The target is a single-stranded DNA-binding protein from Cellulosilyticum, of a family that coats and protects exposed DNA strands.

Target sequence: MNQVNLMGNVTRDLELKESATHHKYVQFVLAVNPIGSKDRSADFINMVAFGTQAERLSSYVQKGTKLAVSGHLASESYVNKDGAQRTSTNVVIETFELVGKNKSKVKEEAVEA

The site lies mostly on β-strands, with the target's Y25, V48 and F50 forming a hydrophobic patch and H72, E76, S88 and N90 offering polar groups nearby. The binder is a helical miniprotein of 78 residues.

Starting sequence: SSPAARRDLRNLVSNFMNYMNAVESRAEAEAAFREFMSDLRRRARAAGVSPEFTREHEDIMQNVFDDQMEELAAREAQ

The predicted pose of the binder on its target:
Amino acid sequence: MNQVNLMGNVTRDLELKESATHHKYVQFVLAVNPIGSKDRSADFINMVAFGTQAERLSSYVQKGTKLAVSGHLASESYVNKDGAQRTSTNVVIETFELVGKNKSKVKEEAVEA
Amino acid sequence: SSPAARRDLRNLVSNFMNYMNAVESRAEAEAAFREFMSDLRRRARAAGVSPEFTREHEDIMQNVFDDQMEELAAREAQ
Repeated sequence: MNQVNLMGNVTRDLELKESATHHKYVQFVLAVNPIGSKDRSADFINMVAFGTQAERLSSYVQKGTKLAVSGHLASESYVNKDGAQRTSTNVVIETFELVGKNKSKVKEEAVEA
Repeated sequence: SSPAARRDLRNLVSNFMNYMNAVESRAEAEAAFREFMSDLRRRARAAGVSPEFTREHEDIMQNVFDDQMEELAAREAQ
């Protein structure tokens, strides 16, 4: 089982990316405070989303937006130019929800069926 | 193709994005792109992932590479 649930704040405005064949993706950093900490700095977690989730994130999320994220860890090891082994780890988003007052903005843009 | 195989390809692409953010030279970026693209294709073949899904992720990797090459060129001009 590989599943992660995180809550935190987006550290900068998102830039929705699109390939030449119109496949959408986004990457950003989520600032997550450790549980029970008053004075600890946030953990900065690399996030990636593809397709519909990337579009939704770009539409609803800006710097400072608080998110509840469900996804999974992606980890890959590689050897850099100096021969040292490195591990890259990030979260691939499966679903997310806005937390708090940001929800009200979504209702203003609803489209009639 | 299985959901696990498709997830594995997306994980590889997401880690490529993270790796490309840290490259310092065009030569390093080119080598990484070649290695990750080869790995993507090998995993897709081994797992029987559809050609359409594979091409989608190849295209994303190409765009990530192109963006980073543009960024590296801009840094050299400063």

Nothing here is measured: all structures and outcomes come from computational prediction. Each trial mutates the working design, the best binder so far, and is compared with it.

Problem: In the binder's first helix, N11 hydrogen-bonds to target H72 and rests against target A74. What does N11D do?

Solution: The calculation strongly disfavors it, and the starting design stays. No reliable binding arrangement emerges. Aspartate keeps asparagine's shape but adds a charge, which may be costly to bury in this setting.

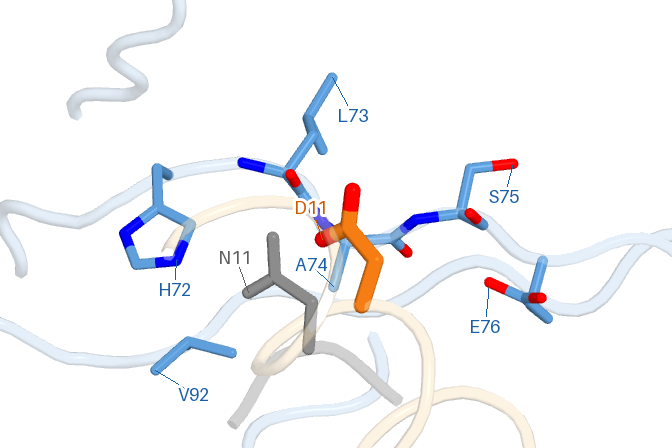
N11D overlaid on the earlier design's pose near target H72 and A74, with the old side chain gray, the new one orange and target residues blue. Throughout, dashed lines are the polar contacts of just the one model drawn; the text counts only contacts that most of the models share.

Problem: Binder R10 lies against target F50, and D67, in the third helix, forms a salt bridge with target K17. How does R10Y/D67E fare?

Solution: The pair is strongly disfavored and is dropped. The binder cannot be placed with confidence. D67E preserves the charge, making R10Y the likelier cause, though this trial cannot separate them.

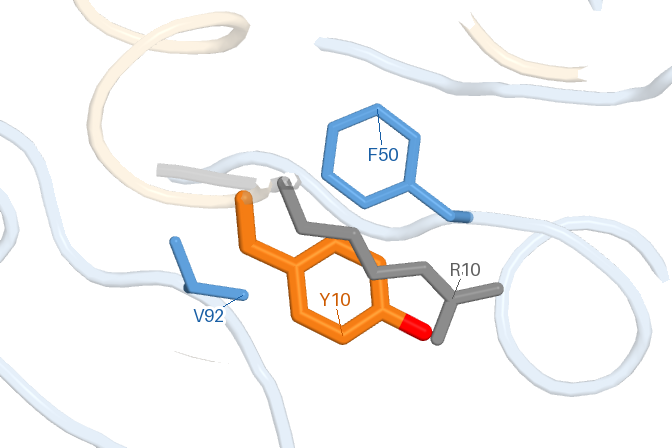
R10Y with target F50 and V92.

Problem: Binder N63 touches target S19 and hydrogen-bonds to target Y25. What follows from N63A?

Solution: The calculation is indifferent, so the working design keeps N63. Alanine gives up the hydrogen bond but sits against Y25, suggesting that a small nonpolar contact serves about as well.

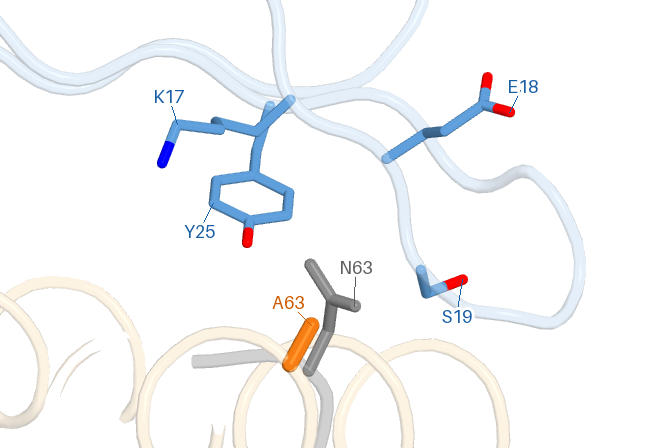
N63A with target K17, S19 and Y25.

Problem: Binder L12 leans on target E76, while R10 covers target F50. What is the effect of R10Y/L12H?

Solution: This variant is strongly disfavored and is not kept. With no dependable model of the complex, the histidine's contacts cannot be read. Suspicion falls on R10Y, shared with the earlier pair.

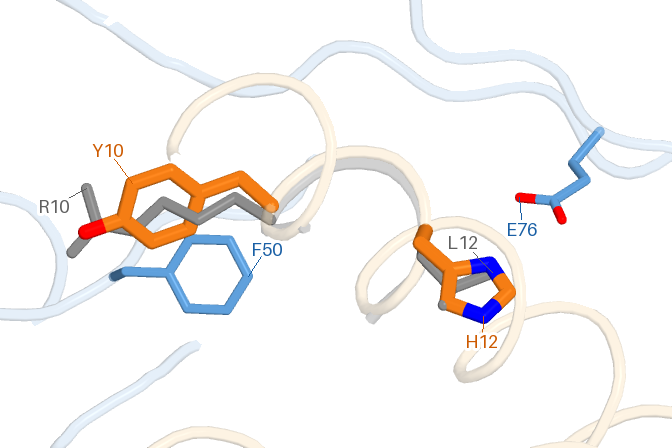
L12H and R10Y with target E76 and F50.

Problem: What happens with R10Y alone, replacing the binder arginine that lies against target F50?

Solution: The calculation strongly disfavors it, and R10 stays. Again there is no trustworthy pose, so this mutation suffices to explain both earlier pairs. Arginine's flexible, charged side chain may lie along the F50 ring in a way that rigid tyrosine cannot.

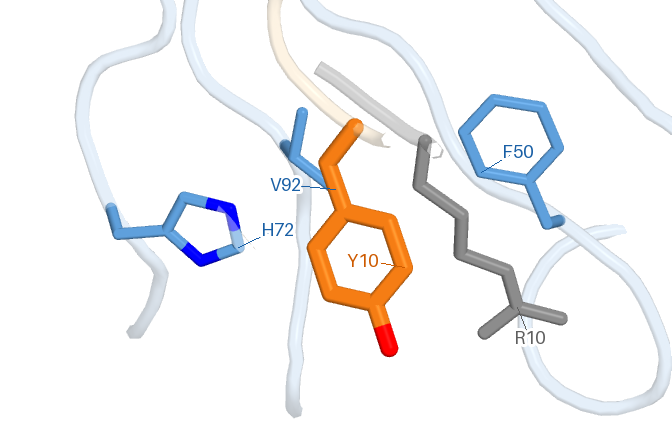
R10Y overlaid on the earlier design's pose, near target F50, H72 and V92.

Problem: Binder R10 meets target F50, and its neighbor N11 meets target H72 and A74. How does R10Y/N11D turn out?

Solution: Together they are strongly disfavored, leaving the working design unchanged. The binder's placement remains uncertain, as with each mutation alone, so neither compensates for the other.

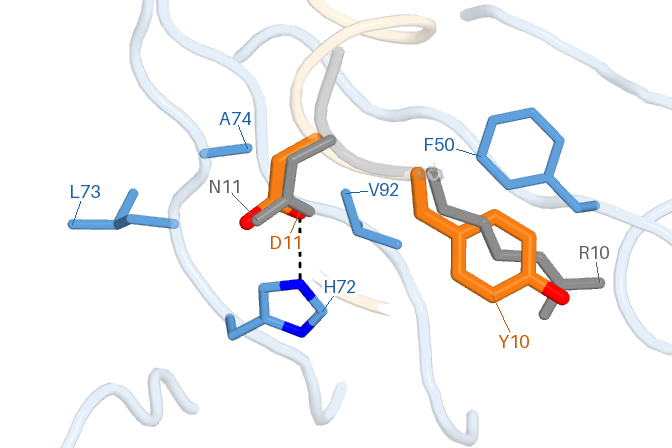
N11D and R10Y with target F50, H72 and A74.

Problem: Binder N21, further along the first helix, only grazes target Q27. What does N21I bring?

Solution: It is disfavored by the calculation, and N21 remains. Isoleucine makes just as little contact with Q27, so the contacts do not explain the result. A polar side chain may simply suit this edge better.

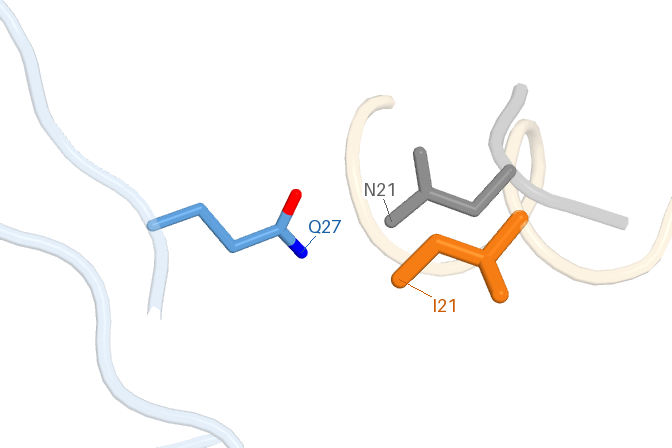
N21I with target Q27.

Problem: Binder S14 sits against target V48 and F50 and hydrogen-bonds to target N90 through both side chain and backbone. N11 bonds to target H72 and touches A74. What comes of N11D/S14A?

Solution: The calculation strongly favors this pair, which becomes the working design. D11 keeps asparagine's contacts. A14 retains the packing and the backbone bond to N90, losing the hydroxyl's bond. Elsewhere, binder E56 gains a hydrogen bond to target H23, and binder R7 loses one to the backbone of target N2.

Since N11D alone is strongly disfavored, S14A makes the difference when aspartate is present. Alanine probably suits the hydrophobic patch better and stabilizes the helix. S14A is not tested alone, so whether D11 adds anything is unresolved.

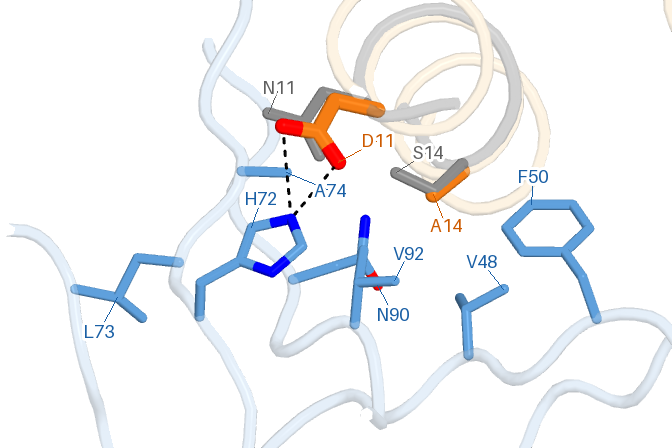
S14A and N11D with target V48, F50, H72, A74 and N90.

Problem: Binder Y19 rests against target Y78 and R86. What does Y19F, which removes only the hydroxyl, do?

Solution: It is favored and joins the working design. The ring keeps those partners and also reaches target E76, T87 and S88. Binder N18 trades a hydrogen bond to target N46 for one to N90, and binder N15 loses a backbone bond to S88. Without a hydroxyl to satisfy, the ring can probably settle closer to the strands.

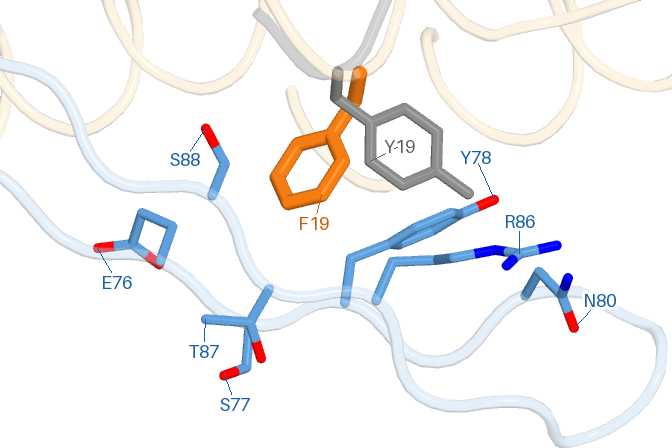
Y19F with target E76, Y78, R86, T87 and S88.

Problem: Binder A14 contacts target V48, F50 and N90, F19 nestles among target E76, Y78 and R86 to S88, and N63 bonds to target Y25. How does A14S/F19Y/N63R compare?

Solution: The calculation strongly disfavors the set, and it is discarded. No convincing complex forms in the model. The two reversions recreate the lone N11D variant, which could account for the result without any harm from R63.

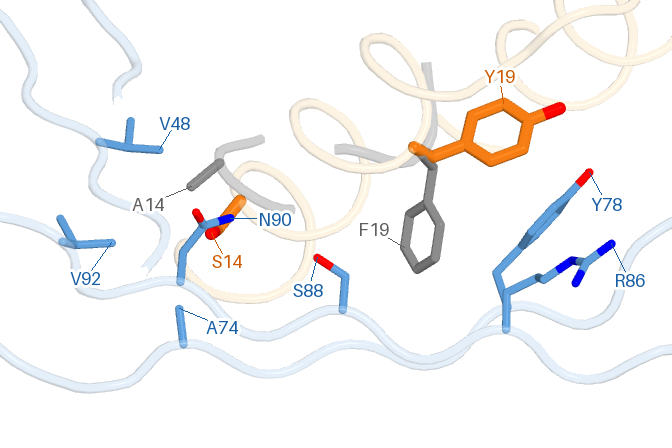
F19Y and A14S overlaid on the earlier design's pose, near target V48, Y78, R86 and N90.

Problem: Binder D11 contacts target H72 and A74, D59 hydrogen-bonds to target T21, and V64 touches target Y25. What is the result of D11N/D59S/V64L?

Solution: This combination is disfavored, so the working design stands. N11 and L64 keep their predecessors' partners, while S59 hydrogen-bonds to target S19 and the backbone of A20 and T21. Extra hydrogen bonds evidently do not guarantee a better prediction. Lost negative charge or leucine's bulk could matter, but no single cause is isolated.

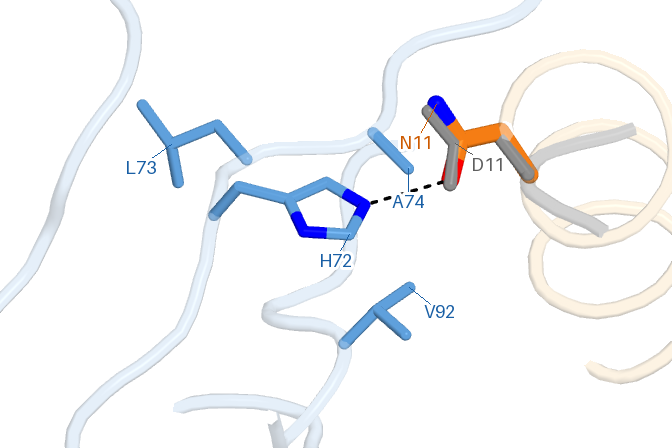
D11N with target H72, L73, A74 and V92.

Problem: Binder V13 touches target F50, and N63 bonds to target Y25. Binder N15 lies along target S75 and E76, hydrogen-bonding to S88, N90 and the backbone of A74. What does V13R/N15D/N63S do?

Solution: It is strongly disfavored by the calculation and is set aside. The model finds no dependable pose. D15 would lose a hydrogen-bond donor and put negative charge near E76, while R13 might crowd F50. Either is plausible, and S63 cannot be judged separately.

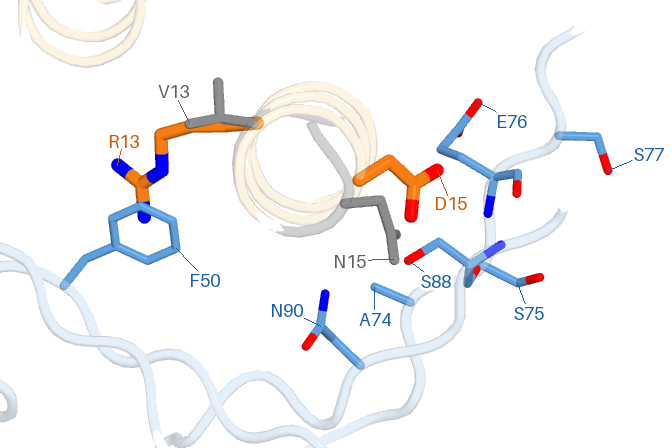
N15D and V13R overlaid on the earlier design's pose, near target F50, E76, S88 and N90.

Problem: Binder M17 spans target Y25, Q27, V48 and F50, and N63 hydrogen-bonds to Y25. How does M17L/N63Y fare?

Solution: The calculation strongly disfavors it, and neither mutation is kept. L17 no longer reaches F50, while Y63 rests on target K17 and Y25 without the hydrogen bond. Shorter, branched leucine may fill the patch poorly, though the bulky tyrosine could also contribute.

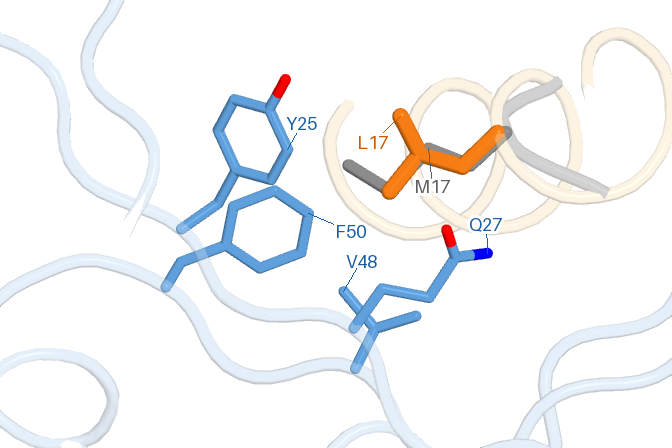
M17L with target Y25, Q27, V48 and F50.

Problem: Binder L12 touches target E76, R55 has no lasting contact with the target, and D67 pairs with target K17. What follows from L12H/R55Q/D67E?

Solution: The trio is favored and becomes the working design. H12 hydrogen-bonds to E76, and E67 keeps the salt bridge while also lying against K17. Q55 stays clear of the target. Binder A14 loses contact with target F50, and N15 loses its bond to the backbone of target A74.

A polar partner for E76 and a longer reach toward K17 both make chemical sense, but neither can claim the gain alone. Their earlier outcomes evidently reflect the accompanying R10Y.

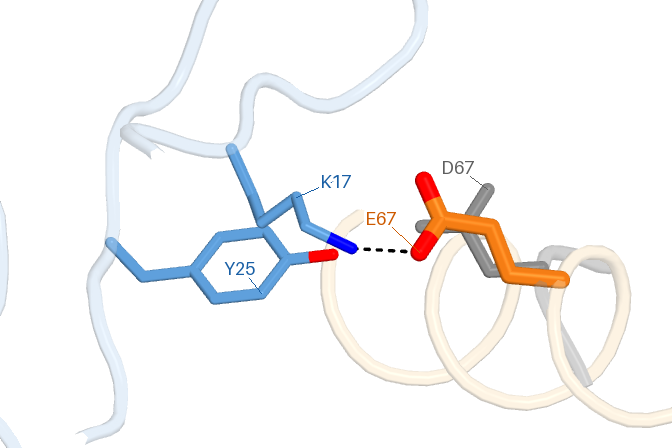
D67E with target K17 and Y25.

Problem: Binder M17 still lies across target Y25, Q27, V48 and F50. What is the effect of M17Q?

Solution: It is strongly disfavored, so methionine stays. The binder has no reliable placement. Glutamine is similar in length but would bury a polar amide in the hydrophobic patch. Taken with the leucine variant, this suggests that both reach and nonpolar character matter.

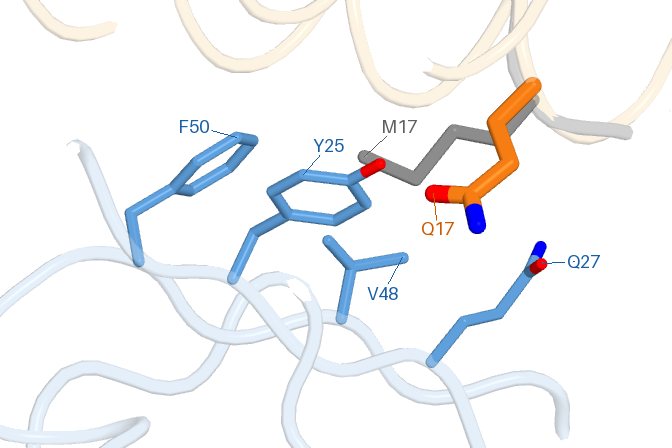
M17Q overlaid on the earlier design's pose, near target Y25, Q27, V48 and F50.

Problem: Binder R7 rests against target H72 and hydrogen-bonds to it. What does R7F do?

Solution: The calculation disfavors it, and R7 is retained. F7 makes no sustained contact with the target, though binder H12 gains packing against target E76. Phenylalanine probably lacks the reach and donor groups needed to engage H72.

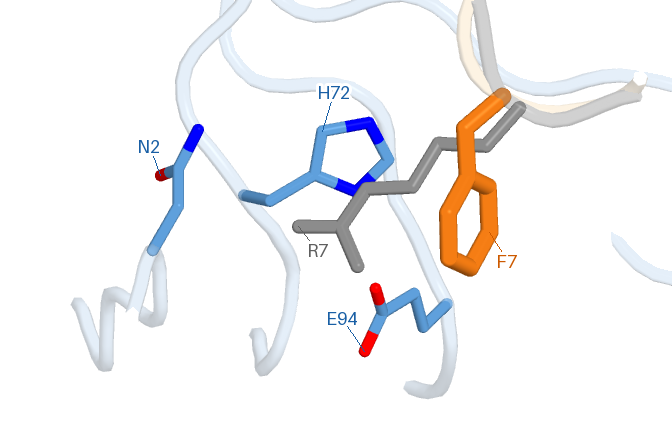
R7F with target N2, H72 and E94.

The best design overall is the start plus N11D/L12H/S14A/Y19F/R55Q/D67E. The calculation strongly favors it over the starting design and models its interface with confidence.

Final sequence: SSPAARRDLRDHVANFMNFMNAVESRAEAEAAFREFMSDLRRRARAAGVSPEFTQEHEDIMQNVFDEQMEELAAREAQ

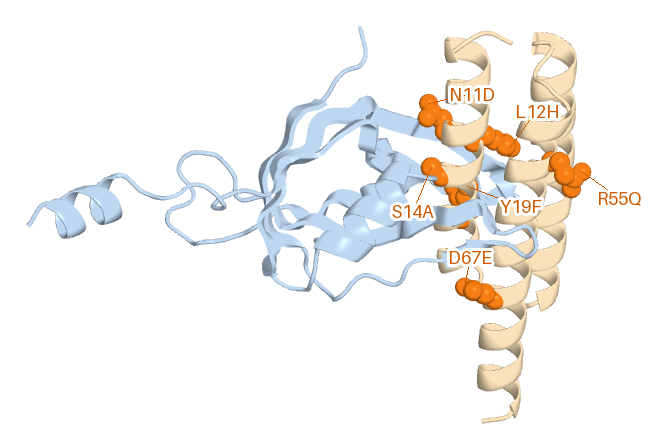
The whole final complex, with the target pale blue, the binder pale orange and side chains that differ from the start as orange spheres.

The predictions favor a binder whose first helix covers the target's hydrophobic patch: a long nonpolar M17 across Y25, V48 and F50, a small A14 by V48, and V13 and flexible R10 against F50. Farther along, phenylalanine is favored over tyrosine at position 19, beside target Y78 and R86.

Around this core, the favored design matches polar groups. Binder R7 and D11 engage target H72, N15 and N18 bond to S88 and N90, H12 and R43 meet E76, and E67 pairs with K17. Support for D11, H12 and E67 comes only from combinations, and position 63 accepts alanine as readily as asparagine.

The predictions argue against the aromatic replacements R7F and R10Y, glutamine at 17, isoleucine at 21, and D11 while serine occupies 14. Leucine at 17, arginine at 13 and aspartate at 15 also warrant caution, although each is tested only alongside other mutations.